# Changing a minibinder against a polysaccharide pyruvyl transferase domain protein

The target is a polysaccharide pyruvyl transferase domain-containing protein from Alphaproteobacteria.

Target sequence: MTRYVFQHLSATTNIGDRVTTPSRWLDFGTDTVVQNFGADAPPCDVAILGGGQVYAQALAAVLHHTSAARHRVTWAVGMRANNPGSYRHEVFAGRLSLMGCRDVDVPRTVYVPCASCLCPRFDRLPAPQHEVVIYAHGGKSDGIAWPPGIPVLSNLRGTFMEKLAFIASGAIVVTNSYHGTYWAMLMGRRVLALPFSAKFGGFARMPATADPADWQGELARAHALPGYLEECRSANRAFHERVMNLP

Starting binder: MSKEDLEIIEAFLDWLESKFKNFGKSREELRKELENVPEEDLFKQMVEIFERVAKLNGKSPKDFY

Structure prediction before any mutation:
């Protein structure tokens, strides 16, 4: 019998979205099913929507497709938007056993950042090979001219390990990717984020930020966040314990 | 239907209006579709409306997950 069903956006070229599921990083035993978002779930004890920016229909879809689950939870979902008034996540709180959110200060939620922080590669990083690298959001970089001579990698396609290796190769990481920002902070690199939406405002500890149109003069403001990896890992282990203890 | 469910309906319709121009029906008609289903079918109906509206606008539902 299935105990845990996990749903996340896995049918995508966006590498950040593909690695959000806690099932990849934490032990839930062997009675588990991992599905792309929108599949019908078998009867189970807990259904978990993991990772990524959440829209109202995403929560409705989890609740619809997991109606046979005893508990329905979210894990590390993003709930901030460019138009905060259009995101009404708190109205779903009575229909979920736990609302795990990657953003701080969201009402009726428990803070848990993306489970990808549990990847063991963050413990074994090489020294940087470049002063600056750019990790670019493939869908949000239109109209941005990246300087020649600085290595650039898209968040689309490839593997998670390839993305981590690229980000780790920079002493300074400039990025307009949410997960690029997150992973660079976990690595203890100096980070300059180029936000394109309110979702960047939800980090528990904020990186330096700059305007995408005028960021090169701001490189000196890039900074690291000591201890951030263990803070994120501790939050994930604590949330895992809460989920495993649901009655 | 509970007050919480009515608030969920309005939040869903707000989101739908923020993403699409053509709903095939008015907001009030969509609200009635959601209010008129049994409580256990509310989220099923939301998904059905979303998928119908996405198709009317030439979009794949997966573009919004």
């Amino acid at each position: 019998m299935t105990r845990y069903v996990f749903q996340h956006l896995s049918a995508t070229t966006n590498i950040g979205d593909r690695v959000t599921t806690p099932s990849r990083w934490l032990d839930f035993g062997t009675d588990t099913v991992v599905q792309n978002f929108g599949a019908d779930a078998p009867p189970c004890d807990v259904a978990i929507l993991g990772g990524g920016q959440v829209y109202a229909q995403a929560l409705a879809a989890v609740l619809h497709h997991t109606s046979a689950a005893r508990h329905r939870v979210t894990w590390a979902v993003g709930m901030r938007a460019n138009n905060p008034g259009s995101y009404r996540h708190e109205v779903f709180a009575g229909r979920l056993s736990l609302m795990g959110c990657r953003d701080v200060d969201v009402p009726r939620t428990v803070y848990v950042p993306c489970a990808s922080c549990l990847c063991p590669r963050f413990d074994r990083l090489p020294a940087p090979q470049h002063e600056v690298v750019i990790y670019a959001h493939g869908g949000k970089s239109d109209g941005i001219a990246w300087p020649p001579g600085i290595p650039v990698l898209s968040n689309l396609r490839g593997t998670f390990m390839e993305k981590l290796a690229f980000i780790a190769s920079g002493a300074i990481v400039v990025t307009n990717s949410y997960h690029g920002t997150y992973w660079a902070m976990l690595m203890g690199r100096r980070v300059l984020a180029l936000p394109f939406s309110a979702k960047f405002g939800g980090f528990a500890r904020m990186p330096a930020t700059a305007d995408p149109a005028d960021w090169q003069g701001e490189l000196a403001r890039a900074h690291a966040l000591p201890g951030y990896l263990e803070e994120c890992r501790s939050a994930n282990r604590a949330f895992h314990e809460r989920v495993m203890n649901l009655p | 239907m509970s007050k919480e469910d009515l608030e969920i309906i309005e939040a869903f319709l707000d989101w739908l209006e923020s993403k699409f121009k053509n709903f095939g029906k008015s907001r009030e008609e969509l609200r009635k579709e959601l209010e008129n289903v049994p409580e256990e079918d509310l989220f099923k109906q939301m998904v059905e409306i979303f998928e119908r509206v996405a198709k009317l606008n030439g979009k794949s539902p997966k573009d919004f997950y």

All structures and outcomes here are computed predictions, and none has been measured experimentally.

## Step 1: Lys62 to Met

Lys62, in the binder's final loop, makes no lasting contact with the target. Does methionine here matter?

Prediction: Binding is greatly improved, and this design becomes the current lead. Met62 makes no lasting contact either. The binder's Tyr65 gains packing on the target's Ala61, while the binder's Asp14 loses its salt bridge to the target's Arg88. The benefit may be indirect, perhaps through a better-seated loop.

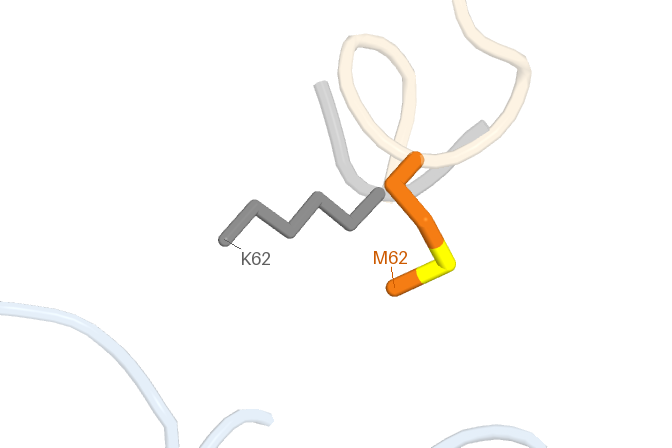
Lys62 to Met, with the old side chain gray and the new one orange; target residues, blue in these close-ups, are too distant to appear here. Only one of the repeated predictions is pictured each time, with dashes for its possible hydrogen bonds; the description keeps to bonds found in a majority of the models.

## Step 2: Trp15 to Gln

Trp15, in the binder's first helix, rests against the target's Tyr55 and Gln57. What does a smaller, polar glutamine do?

Prediction: Binding is sharply reduced. Gln15 touches the target's Tyr55, Ala56 and Ser86 and hydrogen-bonds to the Ser86 backbone, while the binder's Lys19 reaches Tyr55. These contacts apparently cannot replace the broad aromatic ring.

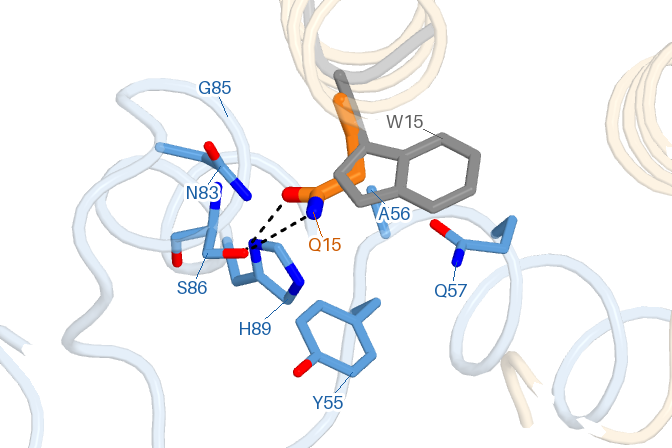
Trp15 to Gln, near the target's Tyr55, Ala56, Gln57 and Ser86.

## Step 3: Lys44 to Ser

Lys44, in the binder's third helix, lies against the target's His64. How does a short serine compare?

Prediction: Binding is much reduced. Ser44 still touches His64, and the binder's Asp14 regains its salt bridge, so the contacts offer little explanation. Lysine's long chain may cover the histidine better.

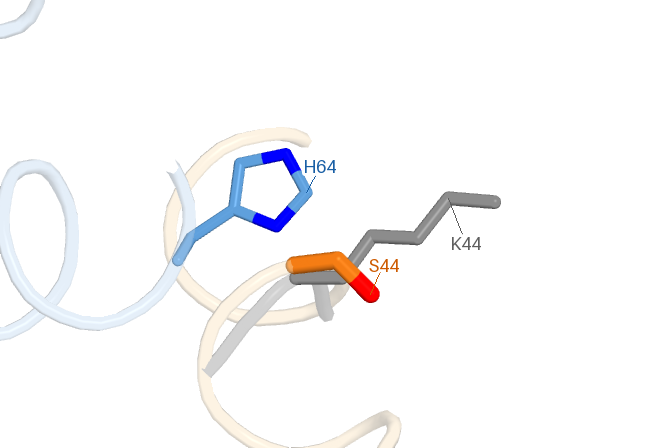
Lys44 to Ser, beside the target's His64.

## Step 4: Ile8 to Glu

The binder's Ile8, in the first helix, nestles against the target's Val91 and Phe92. What happens with glutamate?

Prediction: Binding is heavily reduced, and no reliable bound arrangement emerges. Burying a charge against these hydrophobic side chains probably costs too much lost hydration.

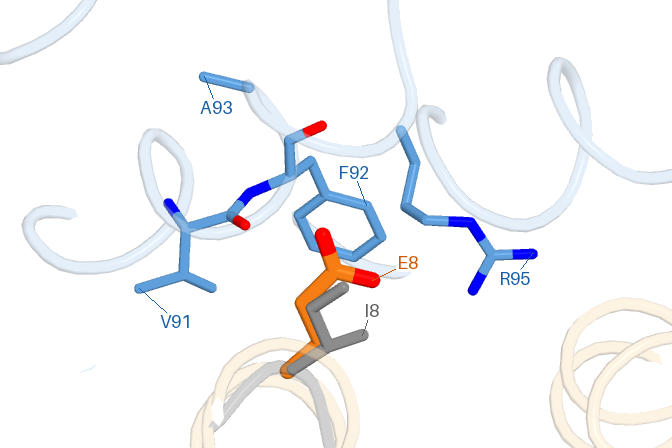
Ile8 to Glu, overlaid on the earlier design's pose near the target's Val91 and Phe92.

## Step 5: Glu10 to Arg

Glu10, also in the binder's first helix, has no consistent partner on the target. What does reversing its charge do?

Prediction: The change greatly reduces binding and leaves the binder's placement uncertain. No lost contact accounts for this, though the target's nearby Arg88 might repel another arginine.

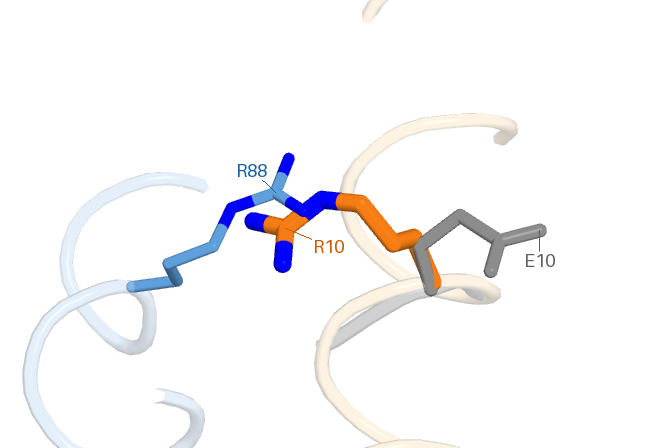
Glu10 to Arg, overlaid on the earlier design's pose near the target's Arg88.

## Step 6: Ala11 to Val

Ala11, in the binder's first helix, only grazes the target's Ala56, Arg88 and Val91. How does the bulkier valine fare?

Prediction: Binding is improved, and Val11 joins Met62 in the current lead. It packs against the target's Arg88, His89 and Val91, likely filling space that alanine leaves empty.

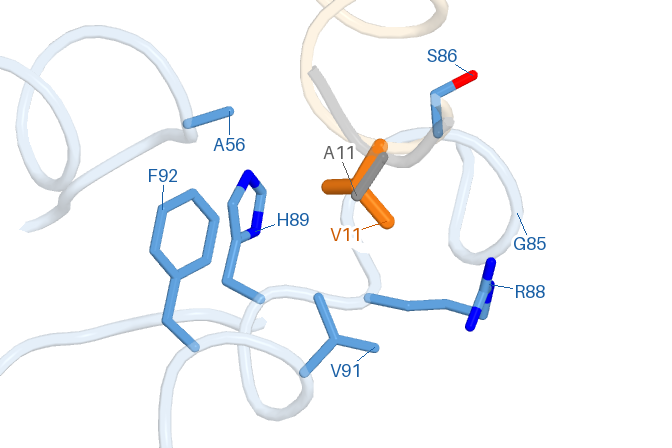
Ala11 to Val, among the target's Ala56, Arg88, His89 and Val91.

## Step 7: Glu33 to Gln, Met46 to Ile and Phe50 to His

Glu33, in the binder's second helix, has no regular target contact. In the third helix, Met46 touches the target's Ala60 and Phe50 leans on its Gln57. What do glutamine, isoleucine and histidine do together?

Prediction: Together they reduce binding. Gln33 stays out of contact, Ile46 keeps Ala60, and His50 hydrogen-bonds to Gln57. The binder's Phe12 loses the target's Ala56. Packing may suffer, but this step cannot single out a cause.

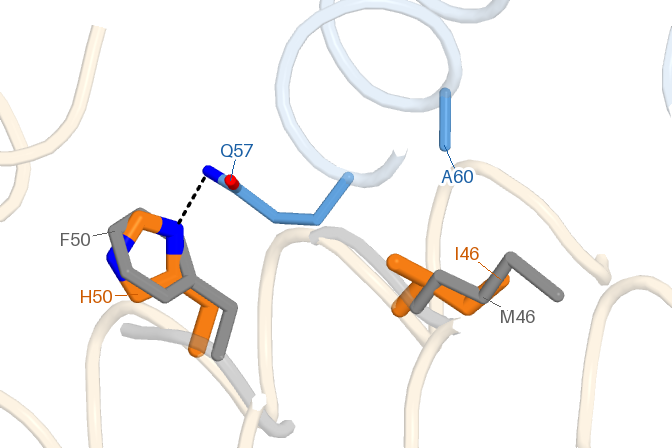
Met46 to Ile and Phe50 to His, with the target's Gln57 and Ala60.

## Step 8: Phe50 to His

The current lead still has Phe50 against the target's Gln57. What does histidine do by itself?

Prediction: Binding is reduced here too. His50 packs on Gln57 and the binder's Trp15 gains a hydrogen bond to it, but the binder's Phe12 again leaves the target's Ala56. Phenylalanine's nonpolar ring may better support the neighboring packing.

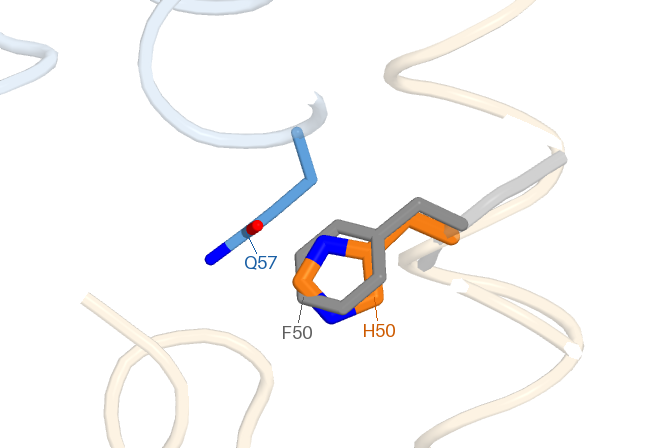
Phe50 to His, beside the target's Gln57.

## Step 9: Trp15 to Asp

The binder's Trp15 now contacts the target's Tyr55, Gln57 and Tyr87. How does a short, acidic aspartate compare?

Prediction: Binding is reduced. Asp15 touches the target's Ala56 and hydrogen-bonds to its backbone and to the target's His89. On their own, these bonds seem not to repay the lost aromatic packing.

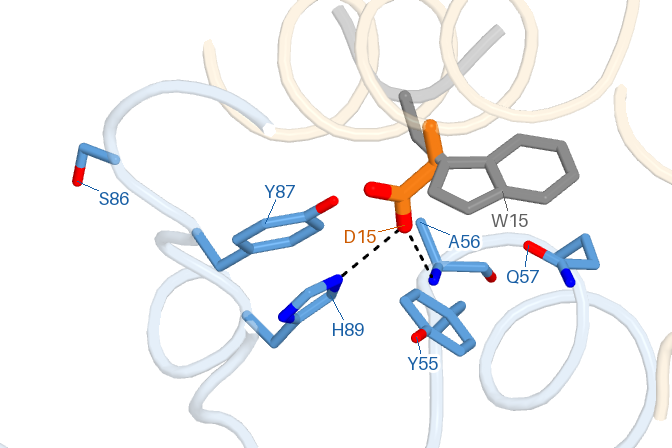
Trp15 to Asp, near the target's Tyr55, Ala56, Gln57, Tyr87 and His89.

## Step 10: Glu4 to Val, Leu42 to Lys and Lys44 to Glu

The binder's Glu4, early in the first helix, hydrogen-bonds to the target's Gly94 backbone and forms a salt bridge with its Arg108. In the third helix, Leu42 brushes the target's Arg95 and Lys44 meets its His64. What follows from valine, lysine and glutamate at these positions?

Prediction: Binding is strongly reduced, with no dependable model of the complex. A lost salt bridge, a positive charge near Arg95 and the removal of Lys44 could each contribute.

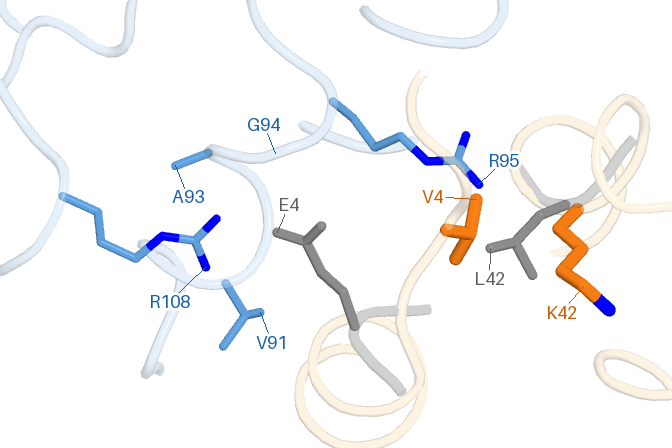
Glu4 to Val and Leu42 to Lys, overlaid on the earlier design's pose near the target's Gly94, Arg95 and Arg108.

## Step 11: Lys44 to Ser

The binder's Lys44 still rests on the target's His64. What does serine do now that Val11 is present?

Prediction: Once more, binding is reduced. Ser44 keeps the His64 contact, so the cause remains unclear, but both backgrounds favor lysine.

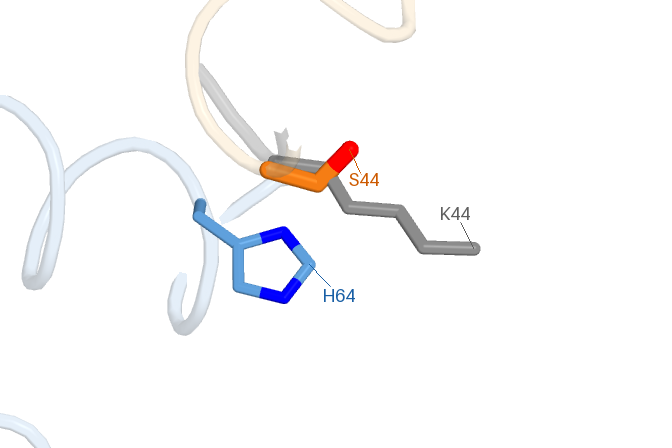
Lys44 to Ser, next to the target's His64.

## Step 12: Glu4 to Ser, Asp5 to Ser and Phe50 to Tyr

The binder's Glu4 engages the target's Gly94 and Arg108, Asp5 forms a salt bridge with the target's Arg95, and Phe50 meets the target's Gln57. How do two serines and a tyrosine fare?

Prediction: The combination reduces binding. Both serines hydrogen-bond to Arg95, and Tyr50 stays on Gln57. The binder's Ile8 gains contact with Arg95, but its Glu39 loses a salt bridge there. Weaker charge pairing is a plausible cause, although tyrosine's effect cannot be separated.

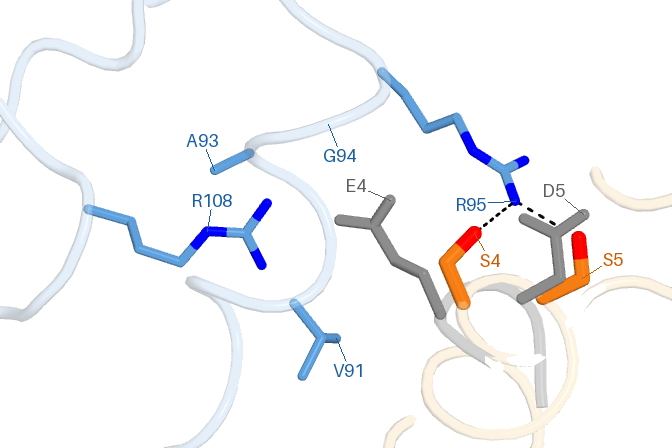
Glu4 to Ser and Asp5 to Ser, near the target's Gly94, Arg95 and Arg108.

## Step 13: Asp14 to Asn

Asp14, in the binder's first helix, now touches the target's Ser86. What does its neutral counterpart, asparagine, do?

Prediction: Binding is essentially unchanged, and the current lead keeps Asp14. Asn14 makes the same contact, suggesting that the charge matters little here.

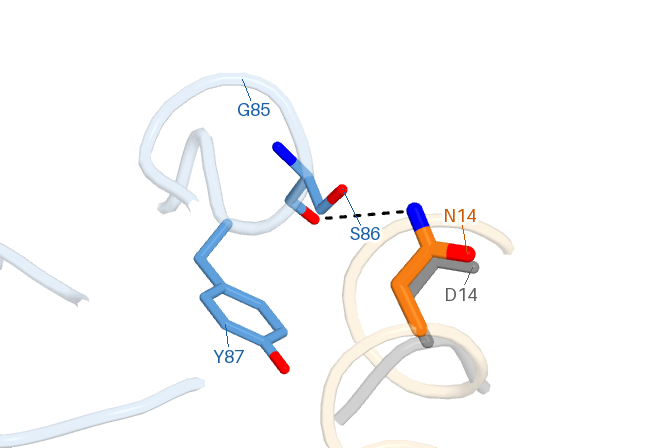
Asp14 to Asn, beside the target's Gly85, Ser86 and Tyr87.

## Step 14: Trp15 to Asp, Lys19 to His and Phe43 to Pro

The binder's Trp15 lies against the target's Tyr55, Gln57 and Tyr87, while Lys19, a helical turn along, has no stable contact. Phe43, in the third helix, spans the target's Ala60, Leu63, His64, Phe92 and Arg95. What do aspartate, histidine and proline do together?

Prediction: Binding is improved, and all three changes enter the current lead. Asp15 touches the target's Tyr55 and Ala56 and hydrogen-bonds to the Ala56 backbone and His89. His19 packs on Tyr55 and hydrogen-bonds to Gln57. Pro43 retains Ala60, Leu63 and His64. The binder's Glu4 loses its bond to the target's Gly94, and Val11 loses the target's Val91.

Asp15 alone reduces predicted binding, so its companions matter. His19 may take over tryptophan's former partners while Asp15 adds hydrogen bonds, but neither His19 nor Pro43 is tested separately.

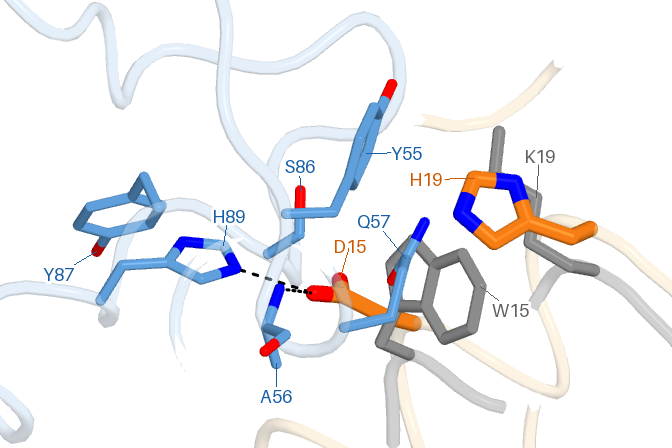
Trp15 to Asp and Lys19 to His, with the target's Tyr55, Ala56, Gln57 and His89.

## Step 15: Glu7 to Leu, Pro43 to Gly and Tyr65 to Phe

Glu7, in the binder's first helix, touches the target's Val91 and forms a salt bridge with its Arg88. Pro43 meets the target's Ala60, Leu63 and His64, and the terminal Tyr65 meets its Phe37, Gln57, Ala58 and Ala61. How do leucine, glycine and phenylalanine compare?

Prediction: Binding is greatly reduced, and the binder has no convincing placement. The changes remove a charge, a packing ring and a hydroxyl, and any of these losses might be responsible.

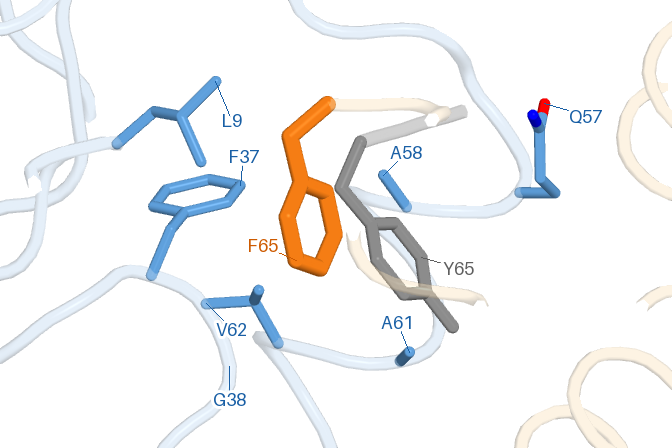
Tyr65 to Phe, near the target's Phe37, Gln57, Ala58 and Ala61.

## Step 16: Glu4 to Ala

The binder's Glu4 now touches the target's Val91 and forms salt bridges with its Arg95 and Arg108. What happens with alanine?

Prediction: Binding is about unchanged, so Glu4 stays. Ala4 holds no target contact. The binder's Glu39 trades its salt bridge with Arg95 for a backbone hydrogen bond, and Pro43 gains contact with Arg95. These shifts may compensate, or Glu4's bridges may contribute little.

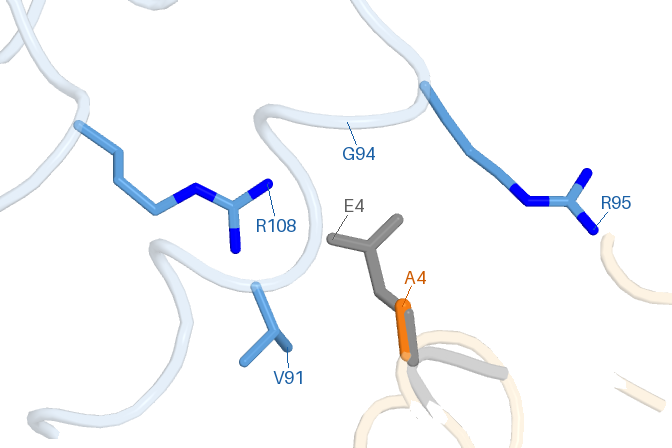
Glu4 to Ala, near the target's Val91, Arg95 and Arg108.

## Step 17: Val47 to Thr

Val47, in the binder's third helix, sits against the target's Ala60 and Ala61. What does the similarly shaped but polar threonine do?

Prediction: The change leaves binding much the same, and Val47 is kept. Thr47 touches the target's His64 instead, and the binder's Glu39 again swaps its salt bridge with the target's Arg95 for a backbone hydrogen bond. Size may matter more than polarity here.

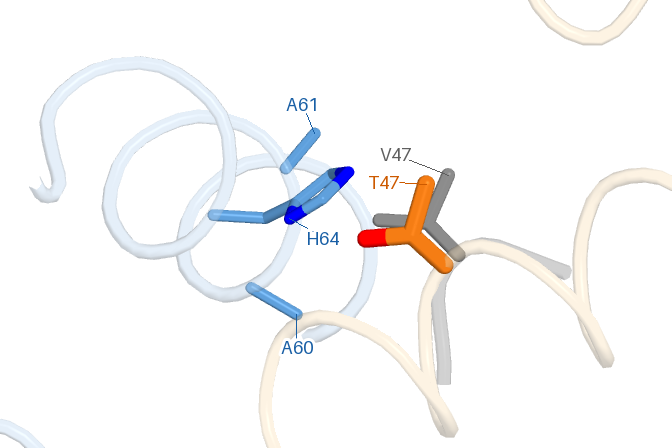
Val47 to Thr, with the target's Ala60, Ala61 and His64.

## What this target wants from a binder

The best design comes from step 14 and carries Val11, Asp15, His19, Pro43 and Met62. Its modelled interface is confident, and its predicted binding is greatly improved over the start.

Final binder: MSKEDLEIIEVFLDDLESHFKNFGKSREELRKELENVPEEDLPKQMVEIFERVAKLNGKSPMDFY

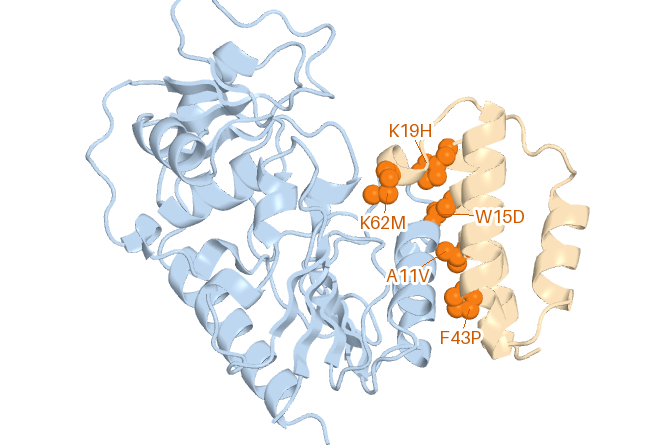
The final complex, with the target pale blue, the binder pale orange and side chains that differ from the start as orange spheres.

Along the binder's first helix, the predictions favor hydrophobic Ile8 against the target's Val91 and Phe92, and Val11 against its Arg88 and His89. The target's Tyr55–Gln57 stretch suits either Trp15 or, better, Asp15 and His19 introduced together with Pro43.

In the third helix, they favor keeping long Lys44 on the target's His64 and nonpolar Phe50 on its Gln57. Binder residues Pro43, Met46 and Val47 cover the target's Ala60, with threonine tolerated at 47. In the final loop, Tyr65 packs near the target's Phe37, and Met62 is preferred despite making no lasting contact.

The binder's acidic Asp5, Glu7 and Glu39 pair with the target's Arg88 and Arg95, though their individual value is untested. Its Glu4 and Asp14 can each give up their charge. The predictions argue against glutamate at binder position 8, arginine at 10, serine at 44, histidine at 50, and swapping Trp15 for a smaller polar residue with no accompanying change.